Tuning a minibinder against a GIY-YIG domain protein

The surface this binder covers is a short helical stretch and the long loop that follows it, where hydrophobic side chains lie among charged groups and exposed backbone. It belongs to a GIY-YIG domain-containing protein from Alteromonadaceae, and the binder is a helical miniprotein of 72 residues. All structures and outcomes here are computed predictions, and none has been tested by experiment.

The target sequence is: MNQKNSDKPWFIYLIKNKLNQLYCGITVDVQRRFFEHASNSPKCAKALKGKGPLLLVFCARIGNQSEALKLERWLKKQTRQYKNKLVAGMLVLPVEHELLGSQAIQENTNLKITPQ

The starting binder is: MSKEELLKEIIKVFEEQLEVAKKLSPEEEKETREDLEMFKKIGSRVGSSDLAYTLNSNRKFLEKLKEKAAAQ

Folding the sequences together gives this model.
């Protein structure tokens, strides 16, 4: 658990766009990555471009990049219903993980970005 | 609640959801059973605070399922 800052954990997340579609991604910095998507920056994913407003609806701390990549591939293959239940807090991921606390998700779903 | 108690309570809630899902459709029953079996495999890897959130979310969903079944 107490890997120091030199081993930054990776996170997996789901973003909902204005068309009610879910986008799955991974990152080491959720707030920066969400801002890149939400601001429609050049780093915004093609699937999200022009489809704001965006909502961060799920986020979990995974661990290393290899595990996060495997999990991202797995989650992208799940049905929309599975993802909906995951977002609702009803299901868990098939690997060791910690959800970002409800408060952090709530803040981001209210379109607030926590300053650094 | 201890983590062990949380795990048992979540399984119990899933089992109650399964009983209600049987009244709703074969598809809902199948999905609920798959969700329960997955949770049995991996739930112990989740932290206690996240398990408490999961328990609360599933209790709320169970009540919604019961309302749906009663409305049929």

Each step makes a mutation in the parent sequence, meaning the best binder so far. A mutation is carried forward only if it improves on that parent.

Phe14, in the binder's first helix, rests against the target's Leu91. Would the F14H variant outcompete the parent sequence for the target? No, it is predicted to lose. No reliable bound arrangement emerges for it. Histidine keeps a flat ring but is more polar, which probably makes it a poorer neighbour for a leucine.

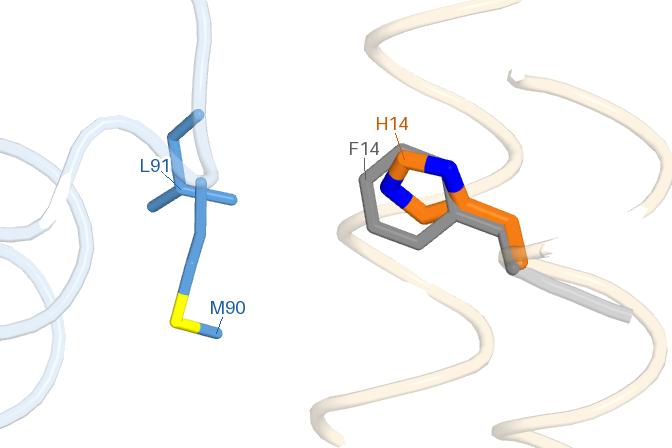
F14H is shown with the old side chain in gray, the new one in orange, and the target's Met90 and Leu91 in blue. Dashes in these pictures mark polar contacts in a single prediction; the text goes by what most predictions agree on, which may be fewer bonds.

Ile42, in the binder's second helix, lies against Val92, Leu93 and Pro94 of the target loop. Does I42Q weaken or strengthen the association? In the prediction it does neither, so isoleucine stays. Of those partners, glutamine keeps only Pro94, which suggests that the contacts with the other two are not essential from this position.

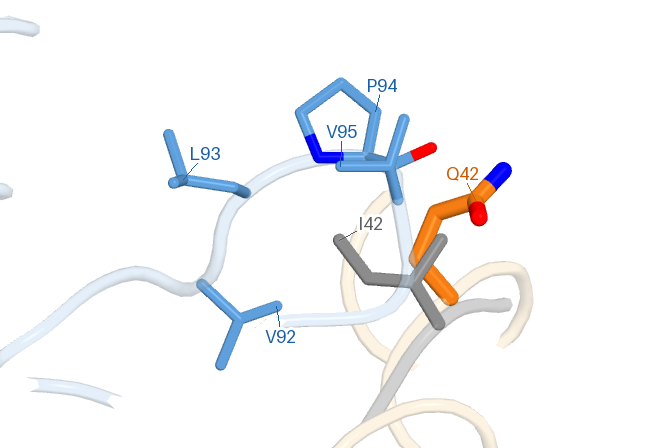
I42Q is shown beside the target's Val92, Leu93, Pro94 and Val95.

Asn58, in the binder's third helix, touches the target's Met90 and hydrogen bonds to its backbone. Would N58Y help or hurt the interaction? It is expected to hurt. The variant cannot be placed on the target with confidence. Tyrosine is probably too long and bulky to reproduce the bond that a short amide makes to the loop.

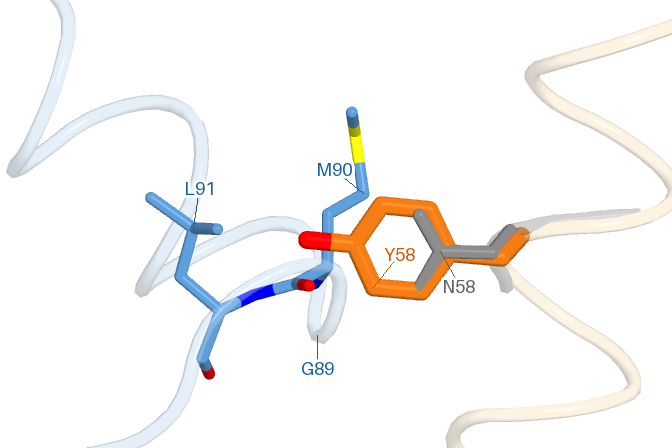
N58Y is shown with the target's Gly89, Met90 and Leu91.

One turn further along, the binder's Phe61 also leans on the target's Met90. Can you say whether F61Y hurts or helps binding? It is predicted to do neither, and the parent sequence stands. Tyrosine meets the same methionine, so the ring seems to supply the contact while the added hydroxyl makes little difference.

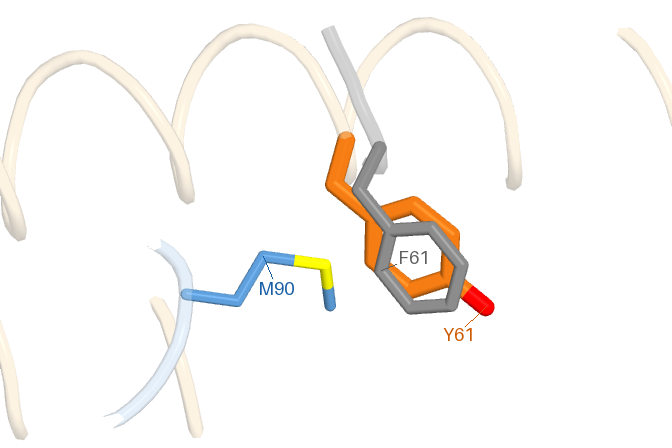
F61Y is shown next to the target's Met90.

Ser57, also in the binder's third helix, hydrogen bonds to the backbone of the target's Ala88 and sits against Gly89. Would the S57L variant beat its parent to the target? No, it would plausibly lose. Its placement is uncertain, but leucine has no hydroxyl for that bond and probably needs more room than this close approach to the backbone allows.

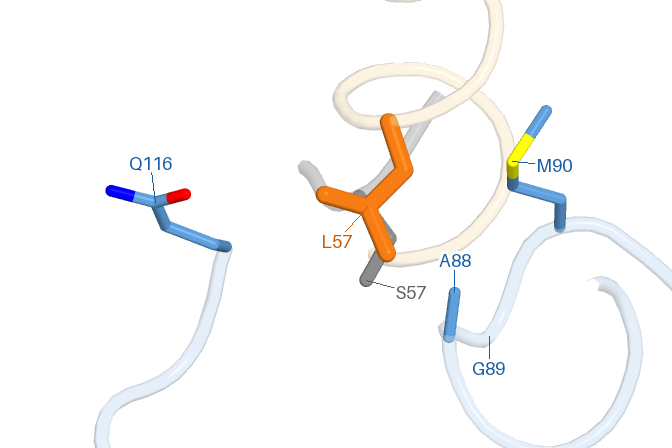
S57L is shown with the target's Ala88, Gly89, Met90 and Gln116.

Gly47, in the loop between the binder's second and third helices, only grazes the target's His97. Does G47A weaken or strengthen the association? It weakens the predicted association, leaving no dependable model of the complex. So faint a contact does not explain the loss. Perhaps the turn needs a backbone shape that glycine adopts more easily than alanine.

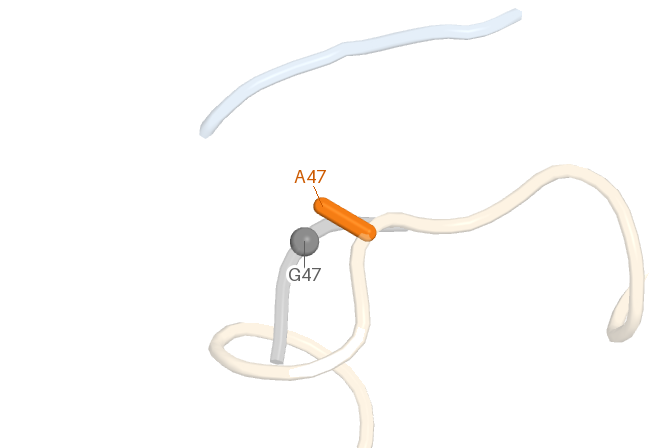
G47A is shown with no target residue near enough to be drawn.

Asp35, in the binder's second helix, forms a salt bridge with the target's Lys85 and touches Leu91. Would D35T help or hurt the interaction? The prediction is that it hurts. No clear binding mode is found. Threonine is still small and polar, but it is uncharged, so the missing salt bridge is a likely cause.

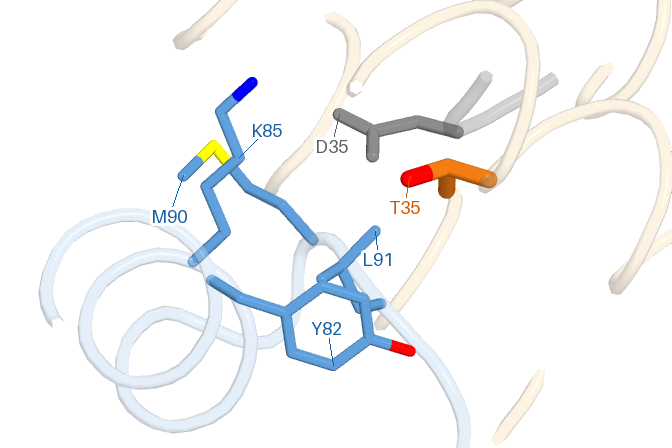
D35T is shown among the target's Tyr82, Lys85, Met90 and Leu91.

The binder's Asp35 thus has both a charged partner and a hydrophobic one on the target, Lys85 and Leu91. Does D35L hurt or help binding? It hurts predicted binding, and the variant's position is unresolved. Leucine could in principle suit the hydrophobic neighbour, but that apparently cannot make up for losing the charge pair.

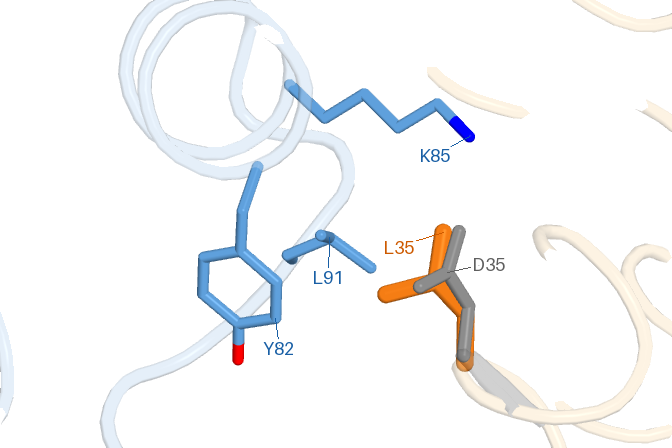
D35L is shown with the target's Tyr82, Lys85 and Leu91.

Val46, in the binder loop after the second helix, contacts the target's Val92. Would the V46A variant outcompete the parent sequence? Yes, it is predicted to, and V46A is carried forward. Alanine still reaches Val92, and new packing appears along the second helix: the binder's Glu31, Asp35 and Ile42 settle against the target's Gln81, Lys85 and Trp74, respectively. The smaller side chain may let that whole helix sit closer.

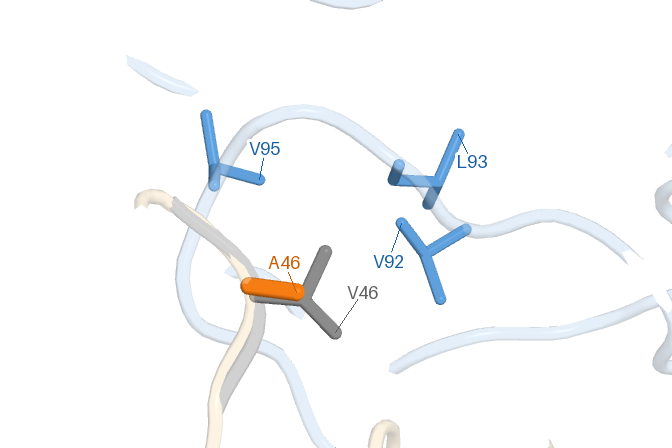
V46A is shown beside the target's Val92, Leu93 and Val95.

In this new parent, the binder's Phe14 only brushes the target's Met90 and Leu91. Does F14I weaken or strengthen the association? It is computed to weaken it, and no trustworthy complex results. Those light contacts hardly account for that. Since both histidine and the hydrophobic isoleucine fall short, a large nonpolar ring may matter here, possibly for the binder's own packing.

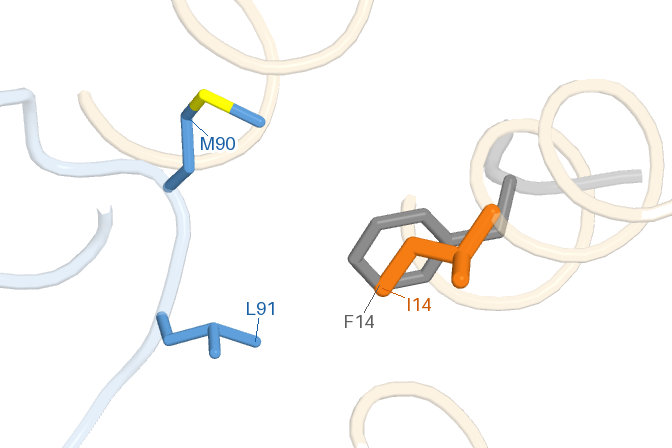
F14I is shown near the target's Met90 and Leu91.

The binder's Ala46 now sits against the target's Val92. Would A46Y help or hurt the interaction? It is predicted to hurt badly. The variant finds no convincing seat on the target. With alanine ahead of valine and tyrosine far behind alanine, the simplest reading is that space here is tight.

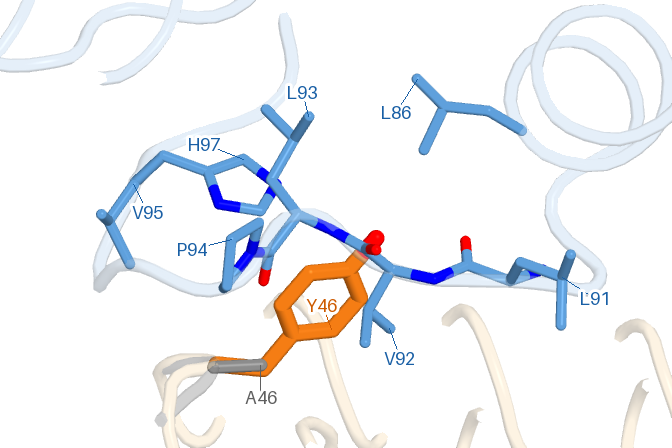
A46Y is shown with the target's Leu86, Leu91 through Val95, and His97.

Phe39, in the binder's second helix, also presses on the target's Val92. Would you say F39Y hurts or helps binding? It hurts predicted binding greatly, leaving the new contacts unknown. The hydroxyl tolerated at binder position 61 may here be forced into nonpolar surroundings with no hydrogen bond partner.

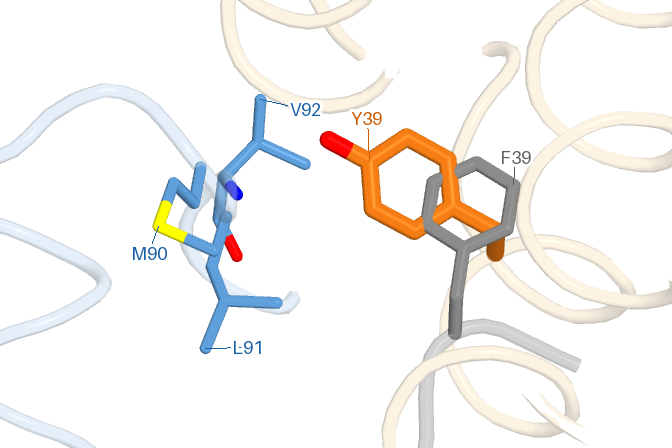
F39Y is shown with the target's Met90, Leu91 and Val92.

The binder's Asp35 now lies against both Lys85 and Leu91 of the target, with its salt bridge intact. Would the D35K variant outcompete its parent? No, it is expected to lose by a wide margin. There is no reliable bound structure to inspect, but lysine would put a positive charge beside another. Threonine, leucine and lysine all remove the carboxylate and all lose, which points to a need for negative charge.

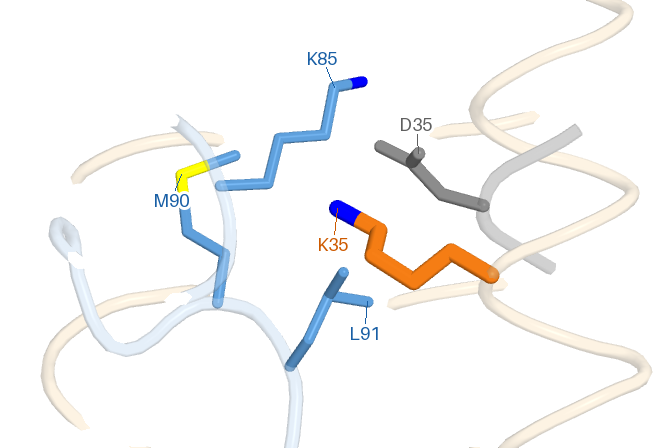
D35K is shown with the target's Lys85, Met90 and Leu91.

Thr54, in the binder's third helix, hydrogen bonds to the backbone of the target's Gly89 and touches Met90 and Val92. Does T54S weaken or strengthen the association? It strengthens the modelled association greatly, and T54S joins V46A in the parent sequence. Serine gives up that packing and bonds to the backbone of Met90 instead. The binder's Phe14 regains its hold on the target's Leu91 and the binder's Ser57 meets Met90, while the binder's Tyr53 loses the target's Leu99. Dropping a methyl group while keeping the hydroxyl plausibly lets the helix fit the loop better.

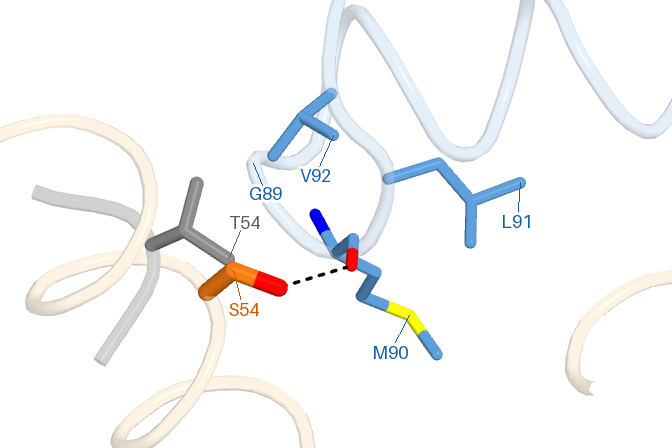
T54S is shown along the target's Gly89, Met90, Leu91 and Val92.

The binder's Ile42 now nestles among the target's Trp74, Val92 and Pro94. Would I42F help or hurt the interaction? It is computed to hurt a great deal, with no well-defined complex. Glutamine is tolerated here in an earlier parent, so the trouble is probably the bulk and rigidity of the ring.

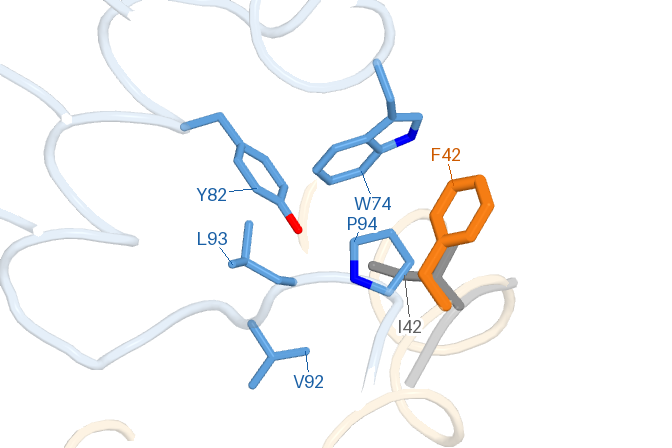
I42F is shown among the target's Trp74, Tyr82, Val92, Leu93 and Pro94.

Asp50, early in the binder's third helix, touches the target's His97 and hydrogen bonds to it. Does D50A hurt or help binding? It helps predicted binding greatly, and the mutation is kept. Alanine still touches His97, without the hydrogen bond. Further away, the target's Gln81 gains hydrogen bonds from the binder's Glu34, Asp35 and the backbone of Glu31, while the binder's Phe39 loses contact with the target's Val92. Removing a charged group that is costly to bury may let the binder settle differently, though the local contacts alone do not explain the gain.

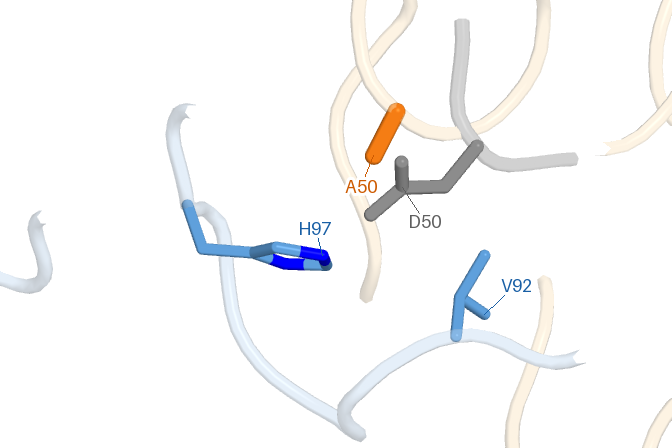
D50A is shown with the target's Val92 and His97.

The best design overall is V46A+T54S+D50A. It is predicted to be far better than the starting binder, and its interface is modelled with confidence.

Its sequence is: MSKEELLKEIIKVFEEQLEVAKKLSPEEEKETREDLEMFKKIGSRAGSSALAYSLNSNRKFLEKLKEKAAAQ

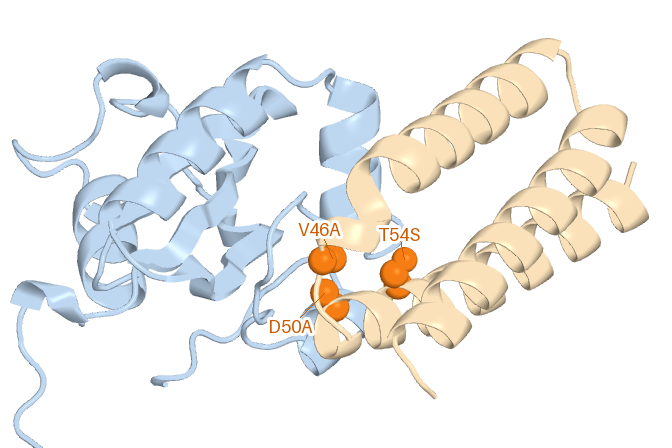
The whole final complex is shown with the target in pale blue, the binder in pale orange, and the side chains of V46A+T54S+D50A as orange spheres.

What, then, does this target want from a binder? At its helical stretch, the predictions favor acidic side chains. The binder's Asp35 and Glu31 form salt bridges with the target's Lys85 and, together with the binder's Glu34, hydrogen bond to the target's Gln81. Along the backbone of the target's Gly89 and Met90, they favor short polar side chains, supplied by the binder's Ser54, Ser57 and Asn58.

Around these bonds, the predictions favor nonpolar groups of the appropriate size. The binder's Phe14, Met38 and Phe39 cover the target's Leu91, and its Ile42 meets the target's Trp74, Tyr82 and Pro94, although glutamine does about as well there in the starting design. Either phenylalanine or tyrosine at binder position 61 can cover the target's Met90. Facing the target's Val92 and His97, small residues are favored: alanine at binder positions 46 and 50, with glycine kept at 47.

The changes to avoid in the binder, on these predictions, are removing or reversing the charge at 35, replacing phenylalanine at 14 or 39, and putting bulky side chains at 42, 46, 57 or 58. Every retained mutation makes a side chain smaller, which suggests that this surface favors a binder that can lie close to its loop while keeping the salt bridges and backbone hydrogen bonds.